# Side-chain swaps in a nanobody against YoeB

The binder covers a patch of the endoribonuclease YoeB where a helix, several strands and their neighboring loops meet. This surface mixes aliphatic and aromatic side chains with charges of both signs.

Target sequence: MNRTLTFTDTGWTDYLYWRHTDPATLRKVNRLIDEIRRHGNARGLGSPEPLRRNLSGWWSRRIDHEHRIVYRTDNDTVTVIAC

Starting nanobody, 122 residues: QVQLQESGGGLVQAGGSLRLSCAASGNSIELKTVGWYRQAPGKERELVAGIDLIGETKYADSVKGRFTISRDNAKNTVYLQMNSLKPEDTAVYYCAVSLRGTGFRERYYTYWGQGTQVTVSS

The predicted pose of the binder on its target:
């Protein structure tokens, strides 16, 4: 439940972009992160999808029609590599 | 920092094919959106094709079915296969890399190559 939130460099850059340019989108990103921290990879908002090939083990959820958050959870951590 | 070098441009007859390559150095592009833009004289630069970190692609309507973007993350390189070329495809083609991993808006692209000329003759 209290998974630690970690961003990669790309994930953090994406997050800051929303913070500076589009607060409504940032609120959606925050809601999705809360869902991921609470429910893990597969359940919750944003149409969670498992990814394949070089990203096997990672998941995505839709922020809007154009953008996705890409993440992975384990017991202790949520890692965001893009949003 | 990412430095980009395009190659594979040139002169080709209509109906022909070219494969553009864009080699990246400095940092990995694996988790970033990469695209090909083109600019013909007197026209605005336009997105031709993009590919994001999860493999989703976007194409200009004018090239759909003829052009294919792909990437080879082991070589830190992105490609544009251009088939059934038309004179209207004549332009300088630029490789570009976004700091973002998803989304294809032009303002997302931070690193740009110098461009490679593609000329399609009748």
């Amino acid at each position: 439940m209290n998974r630690t939130l970690t961003f990669t460099d790309t994930g953090w850059t994406d997050y800051l972009y929303w913070r500076h340019t589009d607060p409504a989108t940032l609120r959606k990103v925050n809601r999705l992160i809360d869902e991921i921290r609470r429910h893990g990879n597969a359940r919750g908002l944003g149409s969670p999808e498992p990814l394949r090939r070089n990203l096997s083990g990672w998941w995505s959820r839709r922020i809007d029609h154009e953008h996705r958050i890409v993440y992975r959870t384990d017991n202790d951590t949520v890692t965001v590599i893009a949003c | 920092q990412v430095q980009l070098q395009e190659s594979g441009g040139g002169l080709v007859q209509a109906g022909g094919s070219l494969r553009l390559s864009c080699a990246a150095s400095g940092n990995s592009i694996e988790l970033k959106t990469v695209g090909w833009y083109r600019q013909a004289p007197g026209k605005e630069r336009e997105l031709v094709a993009g590919i994001d970190l999860i493999g989703e692609t976007k194409y200009a309507d004018s090239v759909k079915g003829r052009f294919t973007i792909s990437r080879d993350n082991a070589k830190n390189t992105v490609y544009l296969q251009m088939n059934s070329l038309k004179p209207e495809d004549t332009a300088v083609y630029y490789c570009a890399v976004s700091l973002r991993g998803t989304g294809f808006r032009e303002r997302y692209y931070t690193y740009w190559g110098q461009g490679t000329q593609v000329t399609v003759s009748s």

All structures and effects here come from computation, not experiment. Numbering runs sequentially along each chain and follows no antibody scheme. Every swap is in the binder, and each mutant is built from and compared with the best design so far, called the working design.

## Mutant 1

The swaps are Leu31→Val and Tyr108→Gln. Leu31, in CDR1, grazes target Thr10, Leu55 and Ile81. Tyr108, in CDR3, rests against target Tyr17 and hydrogen-bonds to His67.

Once both are introduced, the nanobody is predicted to become a much weaker binder. No reliable pose emerges. Losing the aromatic ring is a plausible cause, though the swaps cannot be separated.

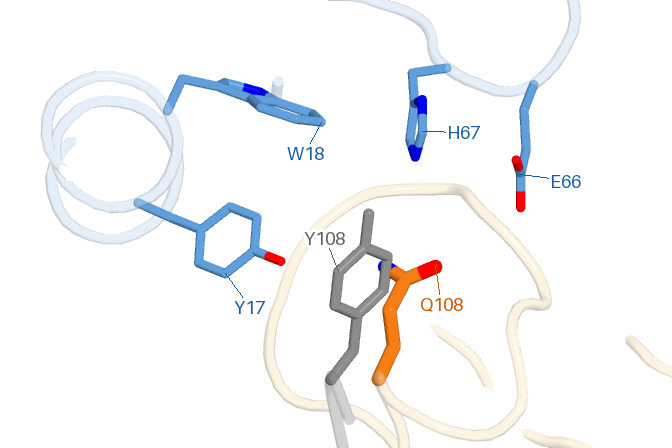
Tyr108→Gln near target Tyr17, Trp18 and His67, with the old side chain gray, the new one orange and target residues blue. These views use one predicted model apiece and draw its polar contacts as dashes; some don't hold up in repeat predictions, and the text doesn't count them.

## Mutant 2

Leu53→Arg replaces a CDR2 residue lying against target Ile81 and Ala82. Gly103→Lys adds a side chain where CDR3 skims target Glu66 and His67.

The predicted affinity is severely compromised, and the binder's placement is uncertain. A charge may suit the nonpolar patch poorly, or lysine may crowd the loop.

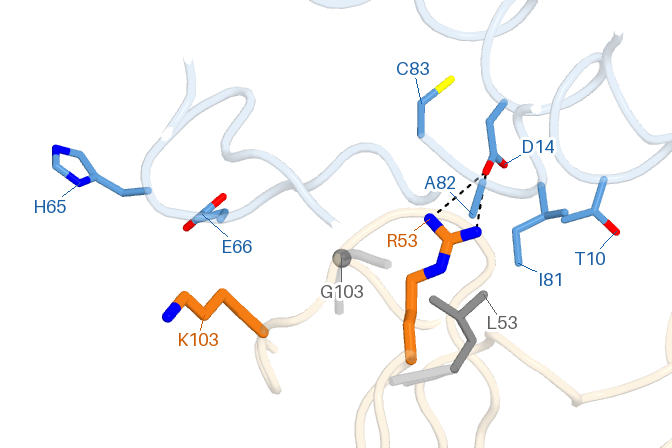
Leu53→Arg and Gly103→Lys with target Glu66, Ile81 and Ala82.

## Mutant 3

Leu31→Met changes the light contact with target Thr10, Leu55 and Ile81, while Tyr108→Lys replaces the partner of target Tyr17 and His67.

The pair is computed to be affinity-reducing, with no dependable pose. Lysine has no ring to lay against Tyr17, which may contribute.

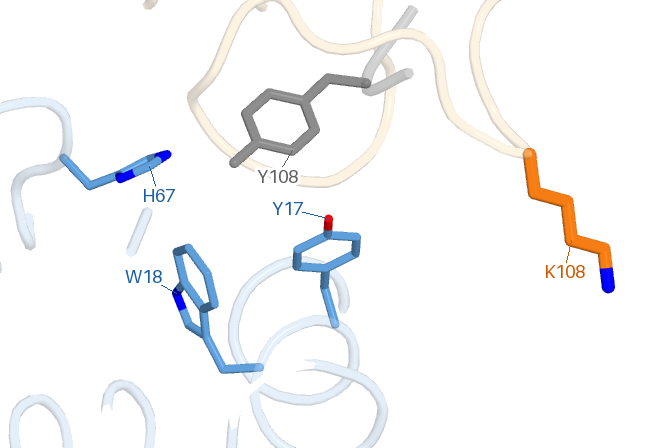
Tyr108→Lys, laid onto the working design's pose, near target Tyr17, Trp18 and His67.

## Mutant 4

Leu53→Tyr enlarges the residue beside target Ile81 and Ala82. Arg100→Asn shortens a CDR3 residue that lies against target Asp14 and Trp18, forms a salt bridge with Asp14 and hydrogen-bonds to the Cys83 backbone.

This mutant is expected to associate far less readily than the working design. Its pose is unresolved. Asparagine probably cannot span arginine's partners, and tyrosine may add crowding.

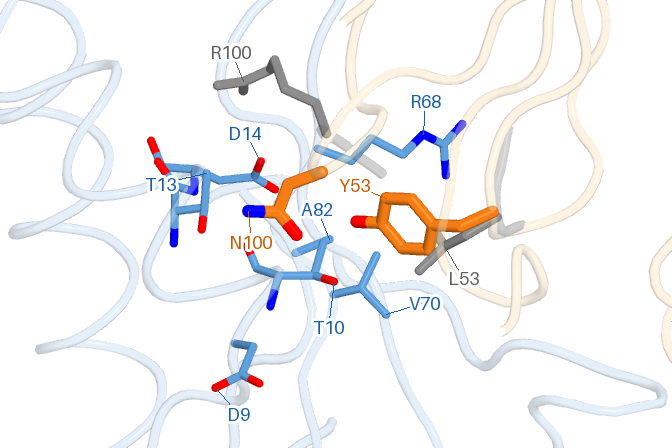
Arg100→Asn and Leu53→Tyr, laid onto the working design's pose, with target Asp14, Val70 and Ala82.

## Mutant 5

The binder is altered by Ile54→Tyr and Tyr108→Val. Ile54, in CDR2, nestles against target Leu51, Leu55 and Arg68, and Tyr108 still meets Tyr17 and His67.

Its predicted grip is greatly loosened, and no clear pose remains. Tyrosine may be too large at 54, while valine supplies neither ring nor hydrogen bond at 108.

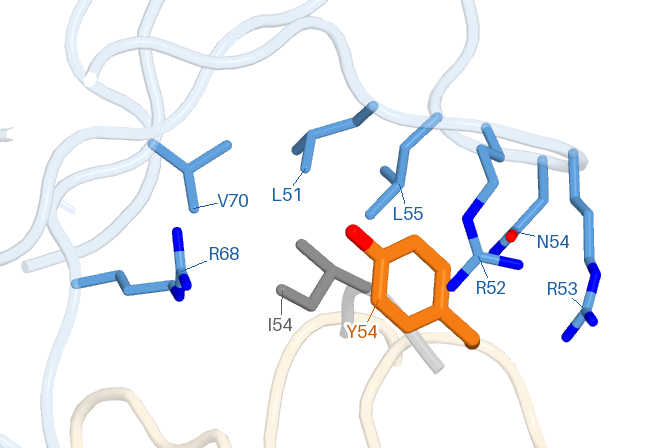
Ile54→Tyr among target Leu51, Leu55 and Arg68.

## Mutant 6

Leu53→Ile moves the branch point of the side chain facing target Ile81 and Ala82. Glu56→Arg reverses a CDR2 charge that forms a salt bridge with target Arg68.

With these swaps, the nanobody is predicted to become a tighter binder, and this mutant becomes the working design. Ile53 only brushes target Leu55, Val70 and Ala82. Arg56 lies along target Arg68 and hydrogen-bonds to the Glu66 backbone. These contacts may outweigh the nearby like charge, but neither swap is tested alone.

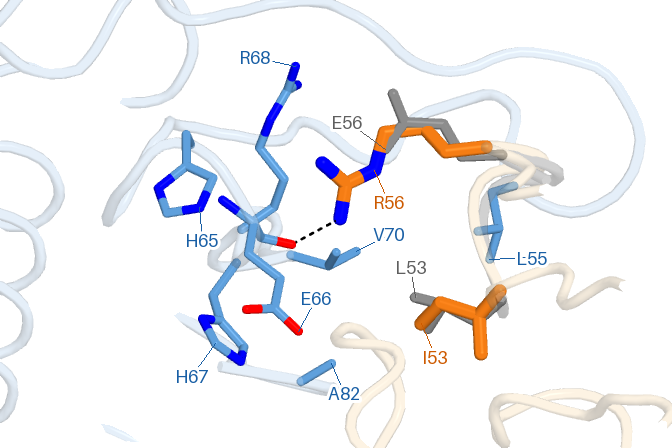
Glu56→Arg and Leu53→Ile with target Leu55, Glu66, Arg68 and Val70.

## Mutant 7

Ile54→Val trims a residue now contacting target Leu51 and Arg68. Arg56→Trp replaces the partner of Arg68 and the Glu66 backbone.

The modelled affinity is compromised. Val54 keeps only Leu51, and Trp56 sits against target Arg62 and Arg68 without the backbone bond. The new ring contact apparently does not repay these losses.

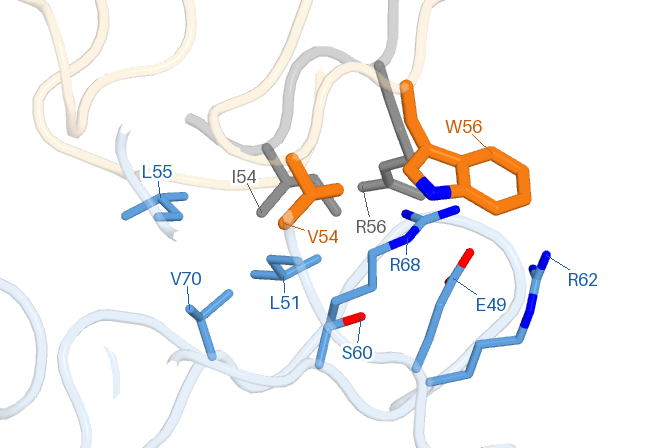
Arg56→Trp and Ile54→Val with target Leu51, Arg62 and Arg68.

## Mutant 8

Arg100→Ser shortens the residue now spanning target Asp14, Tyr17, Trp18 and Cys83. Tyr108→Leu removes the ring beside target Tyr17 and His67.

The prediction marks this pair as affinity-reducing. Ser100 keeps just a hydrogen bond to Asp14, and Leu108 finds no lasting partner. The binder's Gly101 backbone gains a bond to Asp14 and its Tyr109 meets target Thr13, seemingly too little compensation.

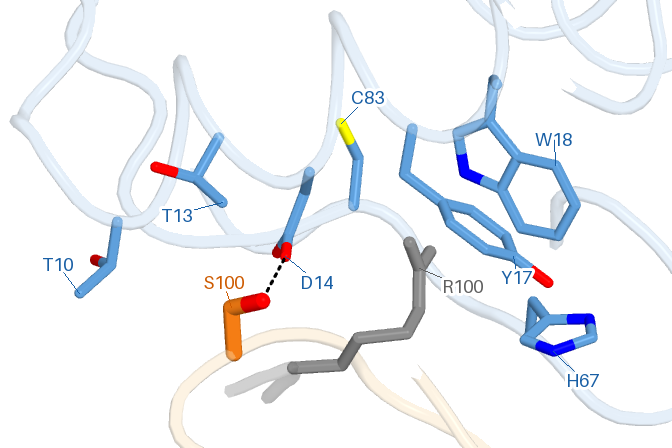
Arg100→Ser near target Asp14, Tyr17, Trp18 and Cys83.

## Mutant 9

Arg100→Trp puts a ring in place of that same bridging arginine. Arg107→Ala removes a CDR3 hydrogen bond to target Tyr17.

The mutant is predicted to associate much less readily, and it cannot be placed with confidence. Rigid, neutral tryptophan is probably a poor substitute beside target Asp14, though Ala107 may share the cost.

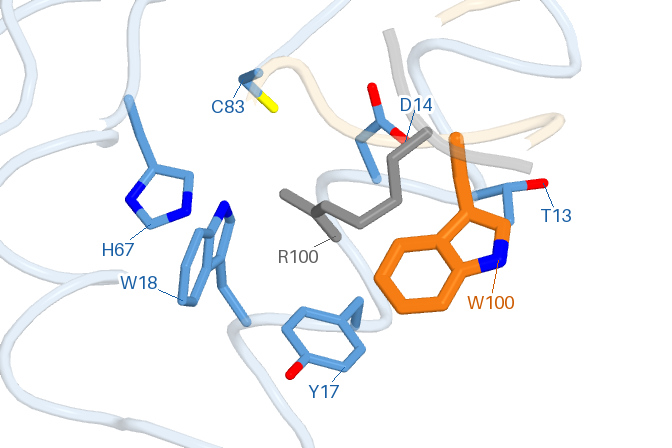
Arg100→Trp near target Asp14, Tyr17 and Trp18.

## Mutant 10

The binder is altered by Glu30→Gln and Gly101→Tyr. Glu30, in CDR1, hydrogen-bonds to target Asn54, while Gly101 skims target Asp14 and Ala82.

Its modelled grip is loosened. Gln30 contacts and hydrogen-bonds to target Thr10, Tyr101 meets Arg68 and Ala82, and binder Lys32 engages Thr10 and Asp14. However, binder Ile54 loses Arg68, and Arg100 loses its packing with Asp14 and its bond to Cys83. The new contacts appear to displace more useful ones.

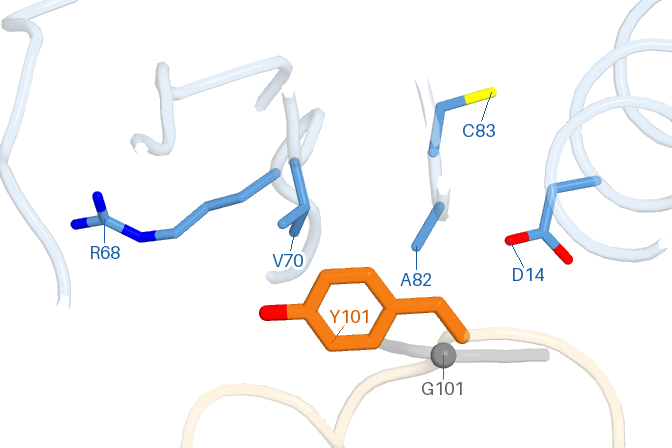
Gly101→Tyr near target Asp14, Arg68 and Ala82.

## Mutant 11

Glu30→Asp shortens the partner of target Asn54. Thr102→Tyr enlarges a CDR3 residue that hydrogen-bonds to the backbone of target Arg68.

Once these are introduced, the nanobody is expected to bind far more weakly, with no trustworthy pose. A ring may not fit where threonine approaches the target backbone so closely.

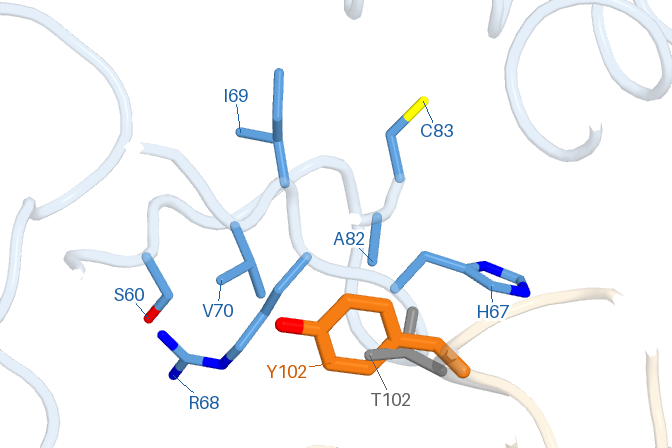
Thr102→Tyr near target His67, Arg68 and Val70.

## Mutant 12

Gly101→Ala and Gly103→Leu add side chains to two CDR3 glycines. The first skims target Asp14 and Ala82, the second Glu66 and His67.

The computed affinity is heavily compromised, and the pose is undetermined. Glycine permits close approach and unusual backbone angles, which this loop may need at either position.

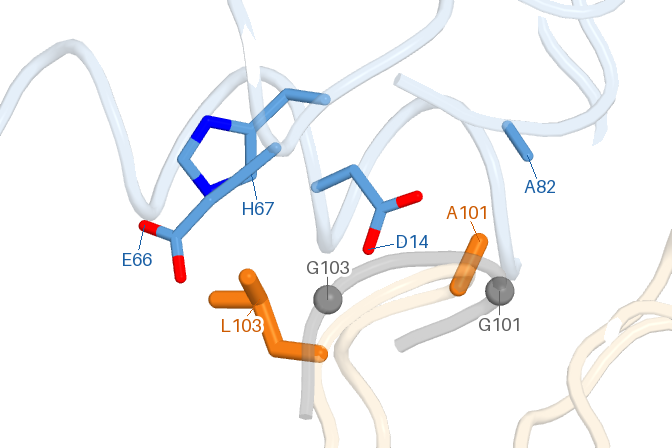
Gly103→Leu and Gly101→Ala with target Asp14, Glu66, His67 and Ala82.

## Mutant 13

Lys32→Arg keeps the charge of a CDR1 residue grazing target Thr10. Arg107→Glu reverses the charge of a residue hydrogen-bonded to target Tyr17.

The pair is predicted to be affinity-enhancing, and both swaps enter the working design. Arg32 still grazes Thr10, and Glu107 also bonds to Tyr17, so these contacts do not explain the gain.

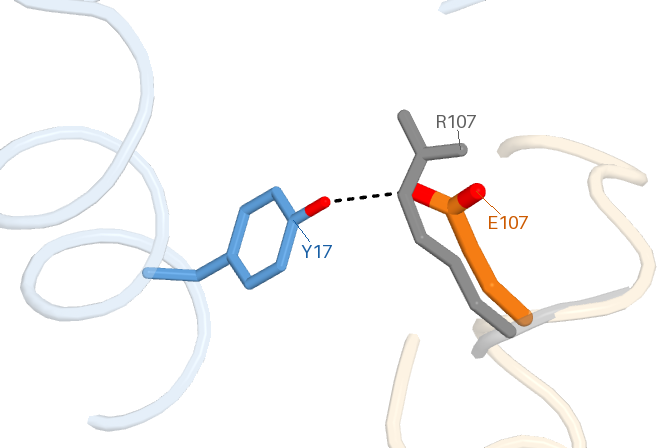
Arg107→Glu beside target Tyr17.

## Mutant 14

Ile53→Ser shrinks a residue now resting on target Val70. Arg100→Ile replaces the side chain that lies against target Asp14, Tyr17 and Trp18 and bonds to the Cys83 backbone.

This mutant is expected to associate far less readily than the working design. Ser53 merely brushes target Leu55 and Ala82. Ile100 retains the two aromatic partners but loses Asp14 and Cys83, while binder Leu31 gains contact with Thr10. Nonpolar contact alone may be insufficient at 100, although the loss at 53 could also matter.

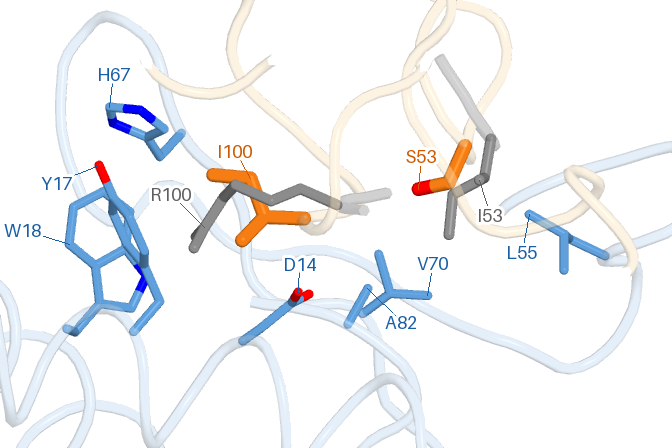
Arg100→Ile and Ile53→Ser with target Asp14, Tyr17, Trp18 and Val70.

## Mutant 15

The binder is altered by Glu30→Asn and Leu31→Met. Glu30 now only grazes target Asn54, and Leu31 lightly meets Thr10 and Ile81.

Its predicted grip stays about as it was, and the working design is unchanged. Asn30 has no persistent partner, while Met31 settles against Thr10. This edge seems tolerant, which points toward Lys108 as the larger problem in mutant 3.

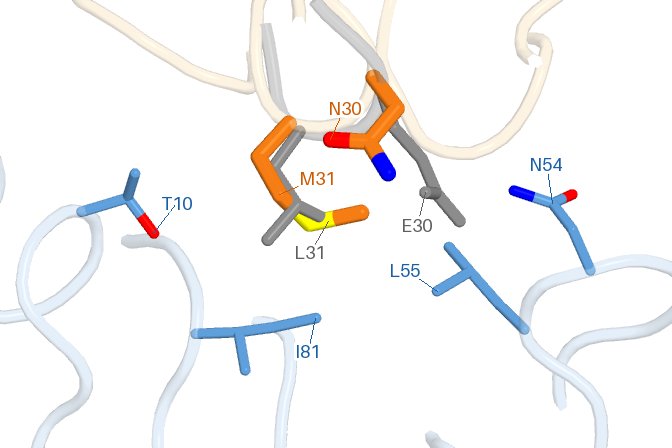
Leu31→Met and Glu30→Asn with target Thr10, Asn54 and Ile81.

## Mutant 16

Arg32→Lys restores the original residue near target Thr10. Ile54→Tyr enlarges the side chain against target Leu51 and Arg68.

With both in place, the nanobody is predicted to become a much weaker binder and lacks a credible pose. Earlier working designs accommodate Lys32, and mutant 5 also carries Tyr54, so crowding by tyrosine is the likelier cause.

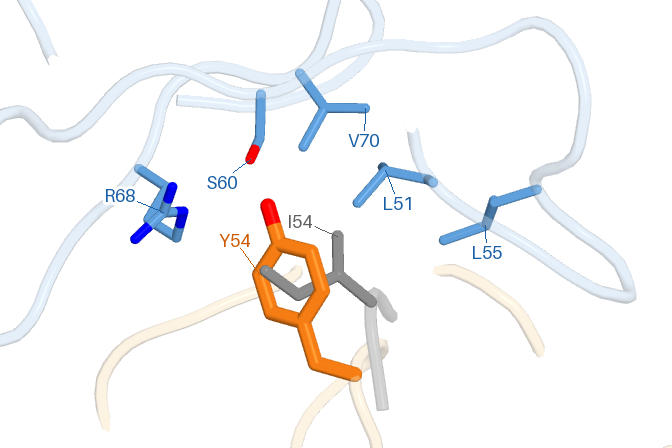
Ile54→Tyr near target Leu51, Leu55 and Arg68.

## Mutant 17

Glu30→Thr removes a charge that grazes target Asn54. Thr110→Val changes a CDR3 residue with no stable target contact.

The predicted affinity is improved, and both swaps are kept. Thr30 still grazes Asn54, Val110 has no steady partner, and binder Ile53 loses its packing with target Val70. The contacts leave this gain unexplained.

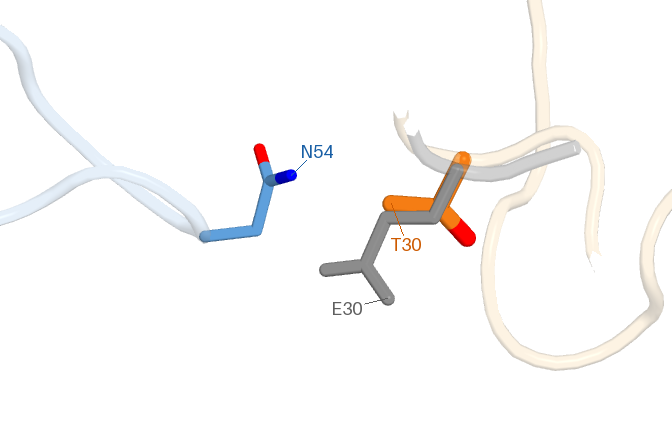
Glu30→Thr beside target Asn54.

## What the predictions favor

Mutant 17 is the best design overall, carrying Glu30→Thr, Lys32→Arg, Leu53→Ile, Glu56→Arg, Arg107→Glu and Thr110→Val. It is predicted to bind far better than the starting nanobody, although its modelled interface is only moderately certain.

Final sequence: QVQLQESGGGLVQAGGSLRLSCAASGNSITLRTVGWYRQAPGKERELVAGIDIIGRTKYADSVKGRFTISRDNAKNTVYLQMNSLKPEDTAVYYCAVSLRGTGFREEYYVYWGQGTQVTVSS

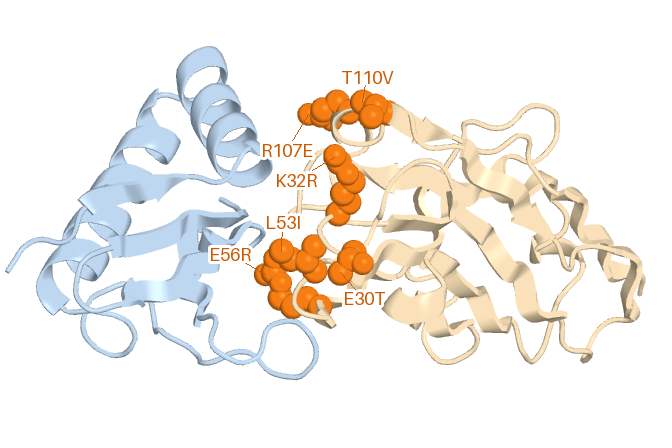
The whole final complex, with the target pale blue, the binder pale orange and side chains that differ from the start as orange spheres.

Because every mutant pairs two swaps, preferences at single positions remain inferences. In CDR3, the predictions favor a long hydrogen-bond donor, arginine, at 100, lying across target Asp14, Tyr17 and Trp18 and reaching the Cys83 backbone. They favor tyrosine at 108, for target Tyr17 and His67. Glycines at 101 and 103 flank a small polar Thr102 that bonds to the target Arg68 backbone. Binder Arg105 and the Phe104 backbone, both at untested positions, engage target Glu66.

In CDR2, the models favor medium-sized aliphatic side chains: Ile53 against target Leu55, and Ile54 against target Leu51 and Arg68. Arginine at 56 reaches the target Glu66 backbone despite the positive charge nearby. Positions 30, 32, 107 and 110 change alongside predicted gains without carrying the final interface.

The predictions argue against replacing Arg100 or Tyr108, enlarging residues 101 to 103, placing aromatic rings at 53, 54 or 56, and putting charged or small polar side chains at 53.